# Side-chain swaps in a minibinder against Stage V sporulation protein S

The target is the bacterial Stage V sporulation protein S.

Target sequence: MEVLKVSAQSNPKAVAGALTAVFRQHGKAEVQAVGAGAVNQAVKAIAIARGFIAPNGIDLVMIPAFAEINIDGEERTAIKFIVEPR

Starting binder sequence: SIIETLQTLQKTAIKAANAVVDELLEKEAKGKGKKKGGLTEEELEAILTIIEAIIAALNEIITLLEQ

Modelled complex:
């Protein structure tokens, strides 16, 4: 299962499409965002994805969690969103 | 099948988008004075925009085929 990495410059609708695709294939999805701008785009994408998947009778929720990632030898704190059906 | 092929292309595009995000994070960590060689932050953002558009277009096509 691919984790979806989001940037501050990501298009929320495009990320929502990707999120929907991963969710339909695996029954869950994960989104990674580093920094406030990326978090904003991730939250918007999840909100849009709820609209994409609602016709299937599925109510998506997200669970935010801290995650540590390694960027060029340095630890950085990211926000991970676990997306699953309620 | 057509749908299966398009789904494979979409997975590959997602992996490519993730790689671009990783590159953007690496440039942030190294600071703005490290622009010699490789793509600039602006170029990476433009590439990410294009890859995300491809992912969205593939989703639209798959949705049409599932009607």
């Amino acid at each position: 299962m691919e984790v979806l990495k989001v940037s501050a410059q990501s298009n929320p609708k495009a990320v929502a499409g990707a999120l929907t695709a991963v969710f339909r294939q695996h029954g869950k999805a994960e989104v990674q965002a580093v920094g406030a701008g990326a978090v904003n785009q991730a939250v918007k994408a999840i909100a849009i994805a709820r609209g994409f998947i609602a016709p299937n009778g599925i109510d998506l929720v997200m669970i935010p969690a801290f995650a540590e990632i390694n960027i060029d030898g340095e630890e950085r704190t990211a926000i991970k969103f676990i997306v699953e059906p309620r | 099948s057509i749908i299966e092929t398009l789904q494979t292309l979409q997975k590959t595009a997602i992996k490519a988008a993730n790689a671009v995000v990783d590159e953007l994070l690496e440039k942030e960590a190294k600071g703005k004075g490290k622009k010699k060689g490789g793509l600039t932050e602006e170029e990476l953002e433009a590439i990410l925009t294009i890859i995300e558009a491809i992912i969205a277009a593939l989703n639209e096509i798959i949705t049409l085929l599932e009607q």

All structures and outcomes described here are computed predictions, and none has been checked by measurement.

## 1. V21E, E52R and E66H

The prediction for V21E, E52R and E66H together is a large loss of affinity against the starting design, which remains the baseline. Binder V21, on helix 1, rests against target K5 and V6; glutamate adds hydrogen bonds to target S7 and S10. On helix 2, R52 trades a hydrogen bond to the target's N11 backbone for one to its K5 backbone, while position 66 makes no lasting contact.

Elsewhere, binder I14, A56 and N59 lose touch with target A18, A14 and G17, respectively. The new hydrogen bonds may be poor compensation for that packing, although no single swap can be blamed.

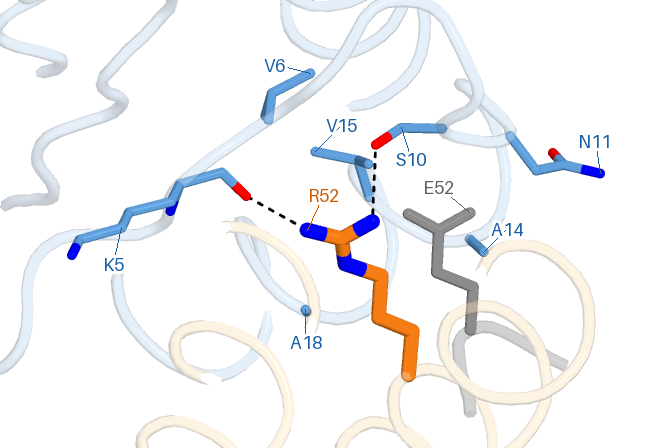
E52R near target K5, S10, N11 and A14, with the old side chain in gray, the new one in orange and target residues in blue. Throughout, dashed lines are the polar contacts of just the one model drawn; the text goes by what most predictions agree on, which may be fewer bonds.

## 2. K11Q, E45D and E60N

With K11Q, E45D and E60N present, the binder's hold is expected to stay about the same. Binder Q11 turns a glancing contact with target Q25 into a hydrogen bond, D45 lies against target Q9 as the glutamate does, and N60 gives up a faint contact with target K13. These small polar changes either matter little or cancel, and they are not kept.

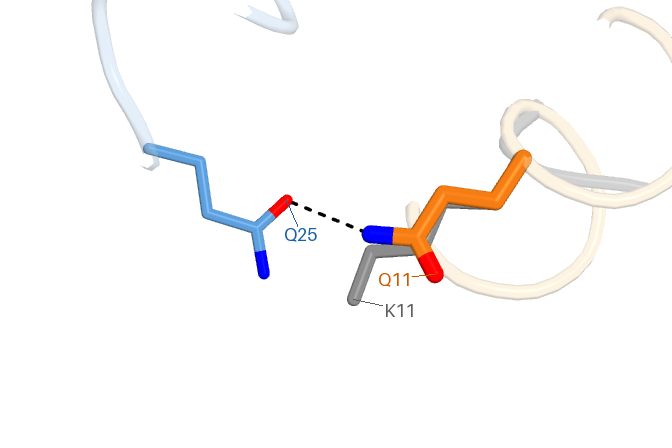
K11Q beside target Q25.

## 3. K15R

Variant K15R is predicted to preserve affinity. Either side chain reaches from helix 1 to target E2, and arginine adds a salt bridge, while binder E52 loses contact with target A14. Charge pairs at a surface compete with water, which may explain why the bridge earns so little. The baseline keeps lysine.

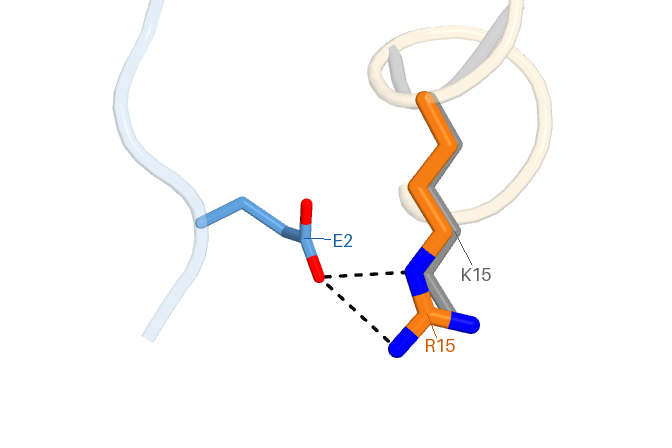
K15R beside target E2.

## 4. A56I

The modelled effect of A56I on binding, judged against the baseline, is an improvement. Alanine at this helix 2 position touches only target A14, whereas isoleucine spans K13 and A14 on the target's helix. Binder V21, L48 and E52 also gain contact with target S7, Q9 and N11, respectively, although E52 loses its hydrogen bond to target S10.

The larger hydrophobic side chain probably fills space that alanine leaves open and helps seat its neighbours. A56I enters the baseline.

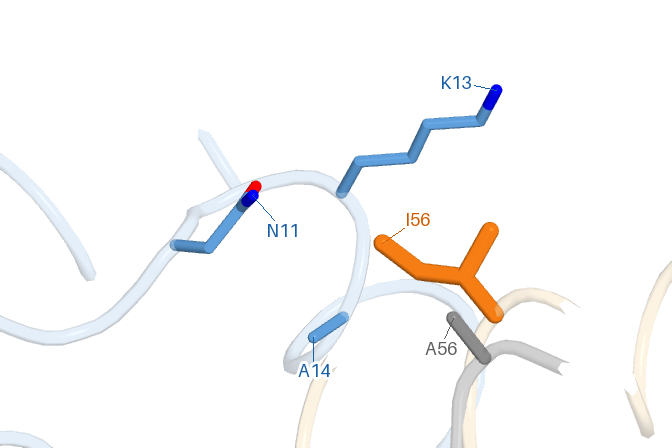
A56I with target N11, K13 and A14.

## 5. E26L

Carrying E26L, the binder is essentially unchanged in predicted binding. Its E26, on helix 1, only grazes target I71, and leucine settles against target D72 instead. A charged loop residue presumably offers a hydrophobic side chain little reward. The swap is set aside.

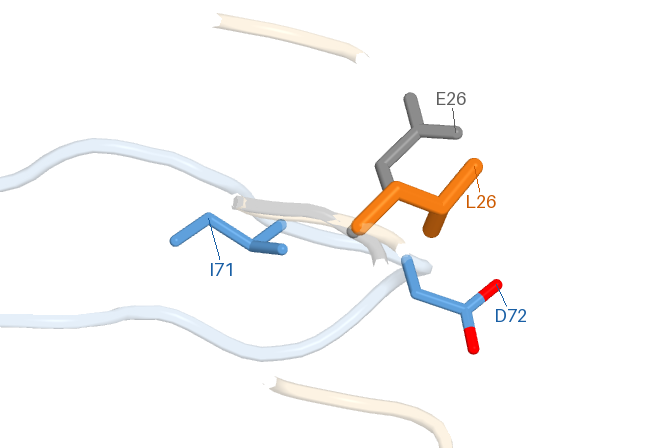
E26L near target I71 and D72.

## 6. A29H, E52D and N59T

Think of A29H, E52D and N59T together as a predicted upgrade to binding. Where binder A29 scarcely reaches target I71 and R76, histidine lies against I71 and E74 and hydrogen-bonds to E74. The shorter D52 keeps the hydrogen bond to the target's N11 backbone and the contact with its A14, but leaves its S10. Binder T59 meets target G17, as asparagine does.

Elsewhere, binder K11 gains a hydrogen bond to target Q25, and binder I55 loses contact with target A18. Target D72 loses its salt bridge to binder K30 and has the like charge of binder E26 nearby. The histidine's reach is a plausible source of the gain, but no variant isolates it. All three swaps join the baseline.

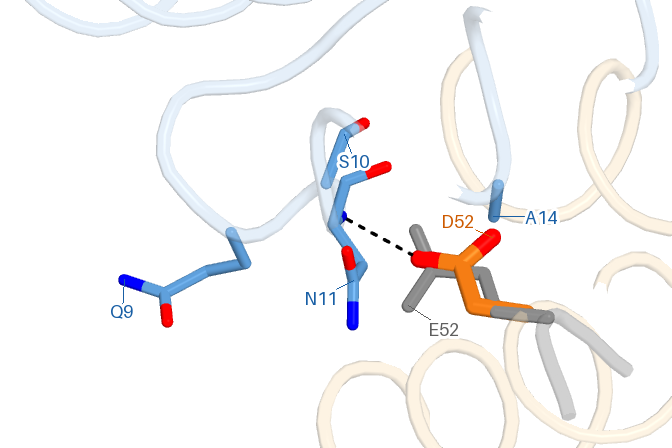
E52D with target Q9, S10, N11 and A14.

## 7. E26I

The computed verdict on E26I is affinity-neutral. Isoleucine keeps the contact with target D72 and removes the binder's negative charge next to it. Since that relief brings no clear benefit, the repulsion is probably mild, perhaps screened by solvent. The baseline retains E26.

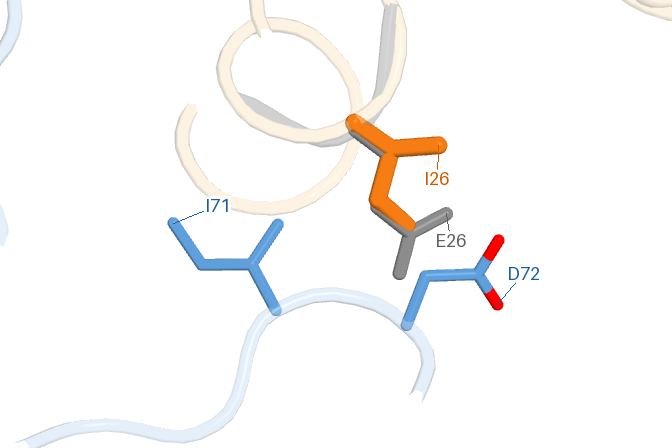
E26I near target I71 and D72.

## 8. Q10R, E42A and E45D

Given Q10R, E42A and E45D, the binder's modelled grip holds steady. Its Q10, on helix 1, skims target G17 and A21, and arginine makes fuller contact with A21. Position 42 stays off the target, and D45 still meets target Q9. Binder K30 regains its salt bridge to target D72, while binder K11 and T59 let go of target Q25 and G17. The exchange appears even, and nothing is carried forward.

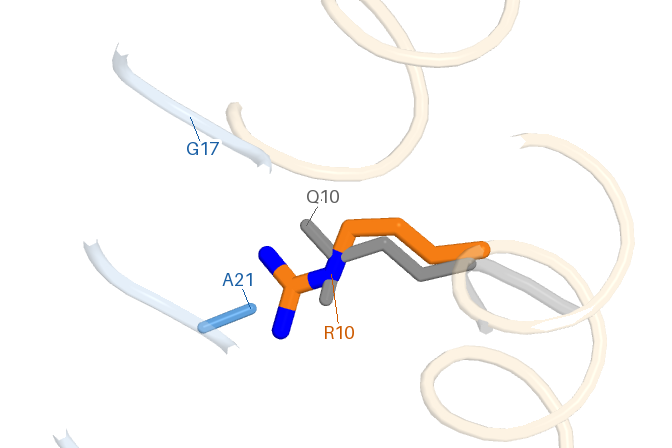
Q10R near target G17 and A21.

## 9. I50T

Variant I50T is modelled as affinity-preserving. Neither residue at this helix 2 position makes steady contact with the target, which probably explains the tolerance for a smaller, more polar side chain. Binder K30 pairs with target D72 and binder K11 loses its bond to target Q25, so these contacts can change without a swap at the interface. I50 stays.

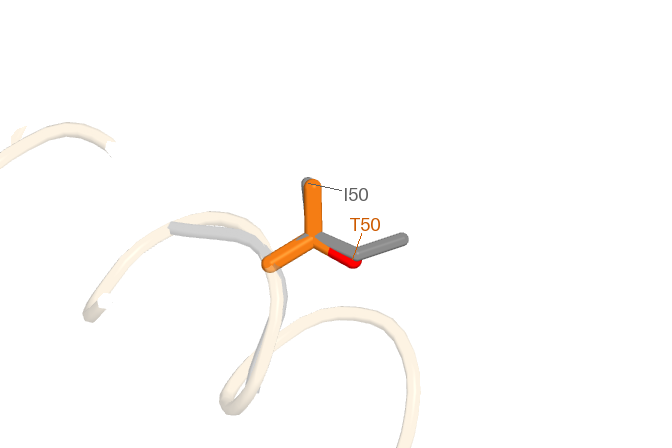
I50T, with no target residue close enough to be drawn.

## 10. K15R, K30R and K34S

Judged against the baseline, the predicted effect of K15R, K30R and K34S on binding is neutral. Binder K15 and K30 touch target E2 and D72, and the arginines form salt bridges with the same partners. Position 34, in the binder's loop, has no steady partner either way. Binder N18 and K11 lose hydrogen bonds to target E2 and Q25, possibly offsetting the bridges. The baseline stands.

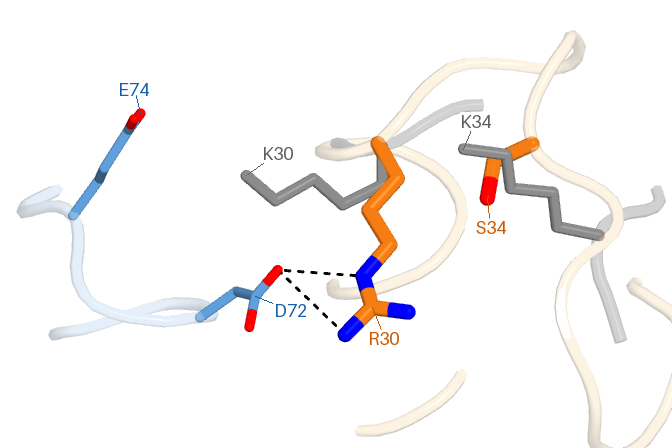
K30R and K34S, shown with target D72 and E74.

## 11. Q10R, L25D and E42A

With Q10R, L25D and E42A, the design is expected to bind about as well as the baseline. Binder L25, on helix 1, lies across the hydrophobic target residues V34 and I71; aspartate keeps only V34, while binder E26 takes up contact with I71. R10 again reaches target A21, and A42 remains uninvolved.

Placing a charge beside hydrophobic residues is often costly, so this patch may be partly exposed, or the other changes may compensate. The swaps are not retained.

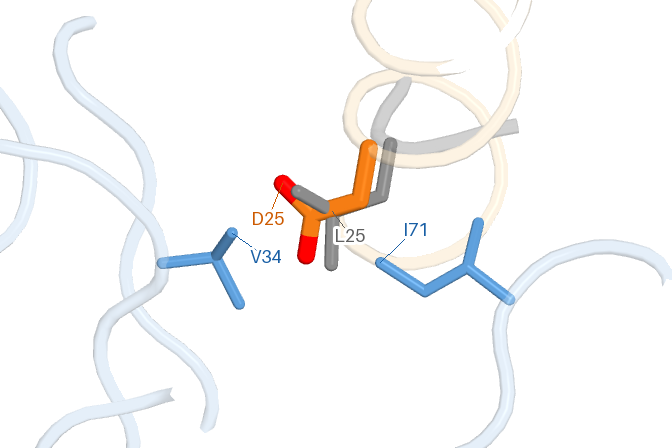
L25D beside target V34 and I71.

## 12. K30R

K30R on its own is best regarded as a neutral swap for predicted binding. Arginine keeps the lysine's contact with target D72 and adds a salt bridge, while binder K11 loses its hydrogen bond to target Q25. As with binder position 15, an added charge pair brings no evident net gain, and lysine stays.

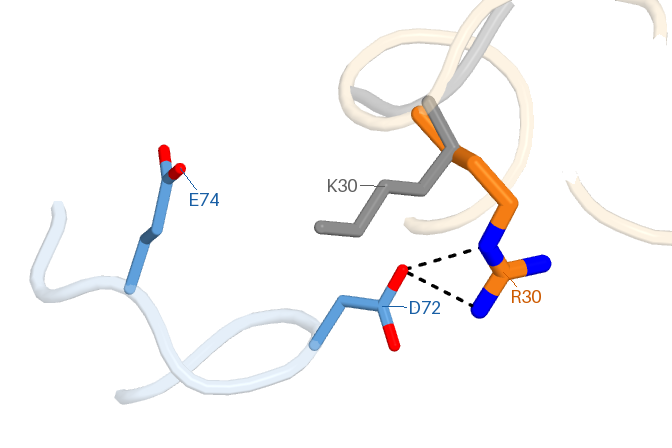
K30R near target D72 and E74.

## 13. D52T, I56S and T59Q

The prediction for D52T, I56S and T59Q, all on helix 2, is reduced affinity. Binder T52 still touches target A14 but loses the hydrogen bond to the target's N11 backbone. S56 gives up the isoleucine's packing against target K13 and A14 and hydrogen-bonds to the backbone of target G17 and A18. Position 59 moves from target G17 to A21, R24 and Q25, hydrogen-bonding to the last.

The pose shifts, carrying these contacts along the target's helix. This suggests that the baseline residues together hold helix 2 in register, though their shares cannot be separated. The variant is dropped.

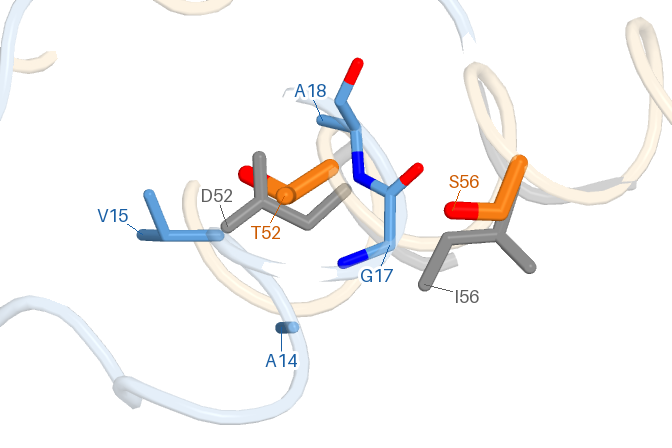
D52T and I56S with target A14, V15, G17 and A18, the old binder laid onto the new pose.

## 14. K15R

When K15R alone is added to the present baseline, the binder's hold is predicted to remain much as it is. Arginine again adds a salt bridge to target E2, but binder N18 loses its hydrogen bond to that residue. The two binder side chains may compete for the same carboxylate. The swap is not adopted.

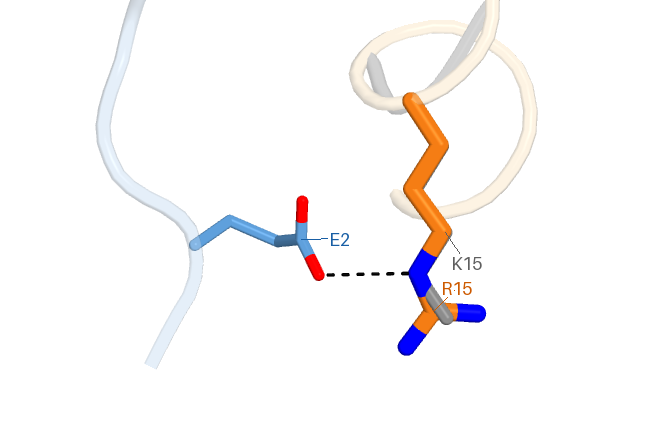
K15R with target E2.

## 15. N18F, V21A and E60Q

The variant combining N18F, V21A and E60Q is computed to lower affinity sharply. In the baseline, binder N18 hydrogen-bonds to target E2 and to the backbone of target V3 and K5. Binder V21 fits against target K5, V6 and S7, and binder E60 forms a salt bridge with target K13.

The variant cannot be placed reliably on the target, so its contacts are unknown. Phenylalanine cannot replace the amide's hydrogen bonds, alanine offers less surface than valine, and glutamine has no charge to pair. Any of these could contribute, and the baseline is kept.

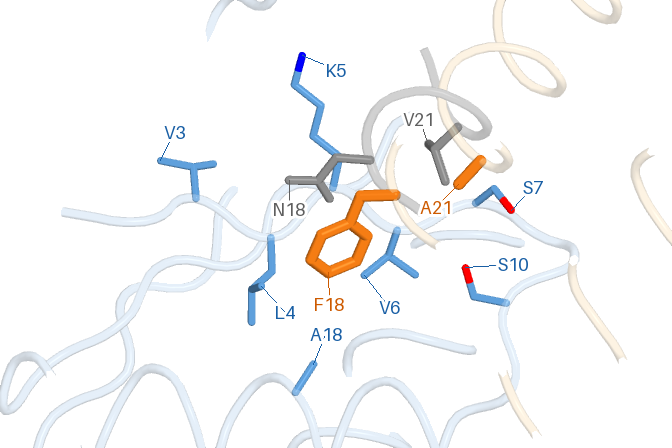
N18F and V21A, shown with target V3, L4, K5, V6 and S7.

## 16. E26I, K30R and E41K

The expected effect of E26I, K30R and E41K on binding is neutral relative to the baseline. Binder I26 removes the like charge beside target D72, and R30 turns a simple contact with D72 into a salt bridge. Position 41, on helix 2, has no lasting contact with either charge. Even combined, these electrostatic adjustments seem to count for little, and none is kept.

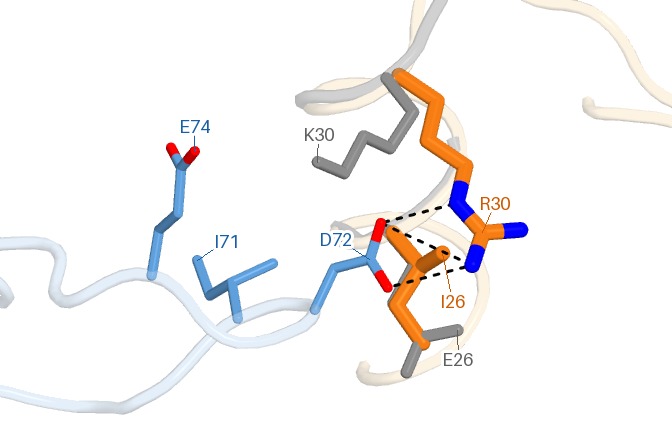
E26I and K30R near target I71, D72 and E74.

## 17. K15R, K36V and T40S

Carrying K15R, K36V and T40S, the binder roughly matches the baseline in modelled binding. Its loop positions 36 and 40 do not engage the target before or after. R15 once more forms a salt bridge with target E2 as binder N18 loses its bond there. The baseline is unchanged.

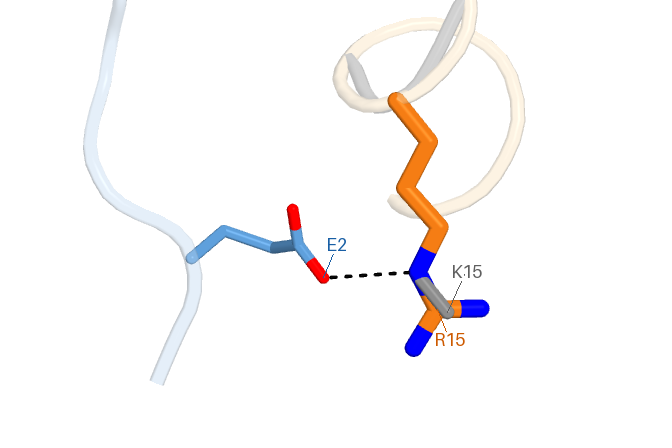
K15R next to target E2.

## 18. I14L

Think of I14L as a downgrade to predicted binding. Binder I14, on helix 1, rests against target A18; leucine keeps that contact and also reaches target E2 and L4, while binder K30 pairs with target D72. The contacts do not explain the loss. The two side chains are isomers that branch at different carbons, so the site may be sensitive to shape. Isoleucine stays.

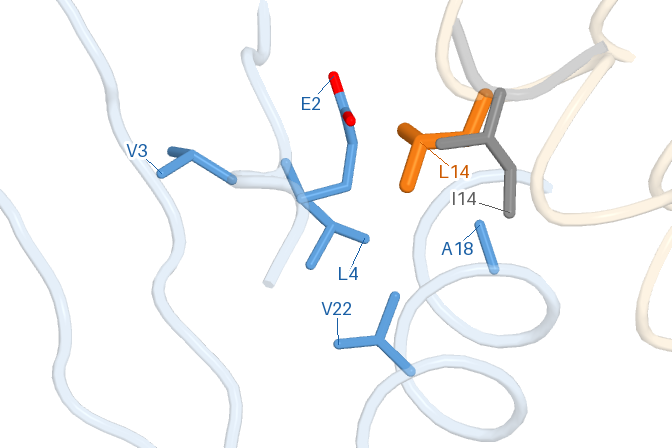
I14L among target E2, L4, A18 and V22.

## 19. K11M, K15R and H29Y

The computed verdict on K11M, K15R and H29Y is little change in affinity. Binder M11 loses the lysine's hydrogen bond to target Q25 and only brushes the surface, while R15 forms its usual salt bridge with target E2. Y29 preserves the histidine's contacts with target I71 and E74, including the hydrogen bond, and extends to target R76. Either polar aromatic ring appears to suit this site, although the accompanying swaps could mask a difference. The variant is not adopted.

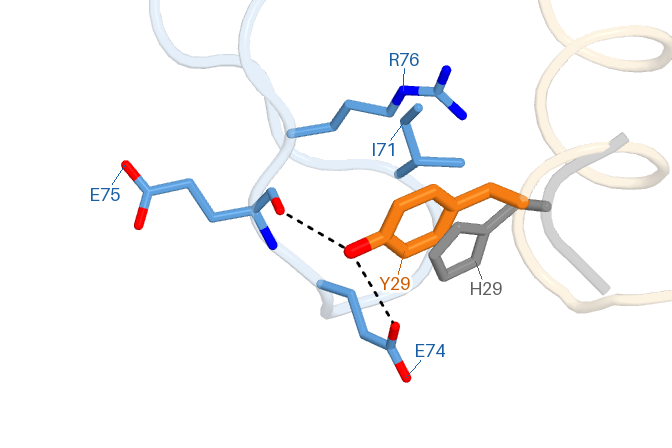
H29Y with target I71, E74 and R76.

## The final design

The best design is variant 6, which carries A29H, E52D, A56I and N59T. It is predicted to bind far better than the starting design, and its interface is modelled with confidence.

Final binder sequence: SIIETLQTLQKTAIKAANAVVDELLEKEHKGKGKKKGGLTEEELEAILTIIDAIIIALTEIITLLEQ

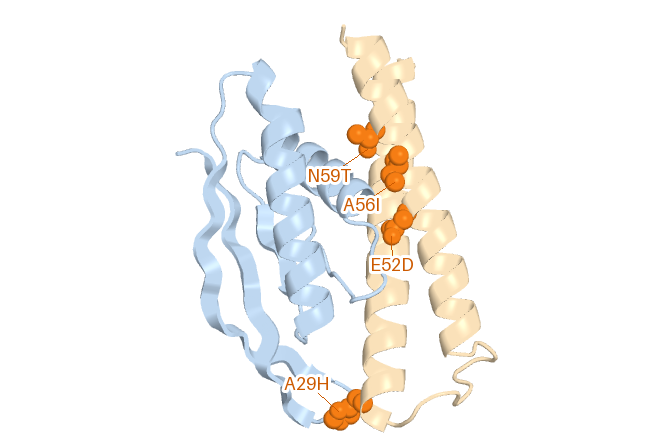
The whole final complex, with the target in pale blue, the binder in pale orange and the side chains that differ from the start as orange spheres.

## What this target wants from a binder

On helix 2, the predictions favor a substantial hydrophobic side chain at position 56, against target K13 and A14; isoleucine there is the only swap that improves predicted binding on its own. Beside it, they favor an acidic residue at 52 that accepts a hydrogen bond from the target's N11 backbone, and a compact residue at 59 opposite target G17. Both of these preferences are inferred from combined swaps.

On helix 1, the predictions favor keeping isoleucine at 14 against target A18, with asparagine at 18 and valine at 21 along the target's N-terminal segment. Binder D22 pairs with target K5 there but is never varied. At 29, a polar aromatic ring that covers target I71 and hydrogen-bonds to target E74 appears suitable.

Extra salt bridges to target E2 or D72, removal of the charge at binder position 26 and swaps in the binder's loop bring no clear predicted gain. The predictions disfavor leucine at 14, along with combinations that put long charged residues at 21 and 52, strip helix 2 of D52 and I56, or replace N18, V21 and E60 together. Several disfavored variants gain hydrogen bonds or contacts, so a close fit in the established pose seems a better guide than added interactions.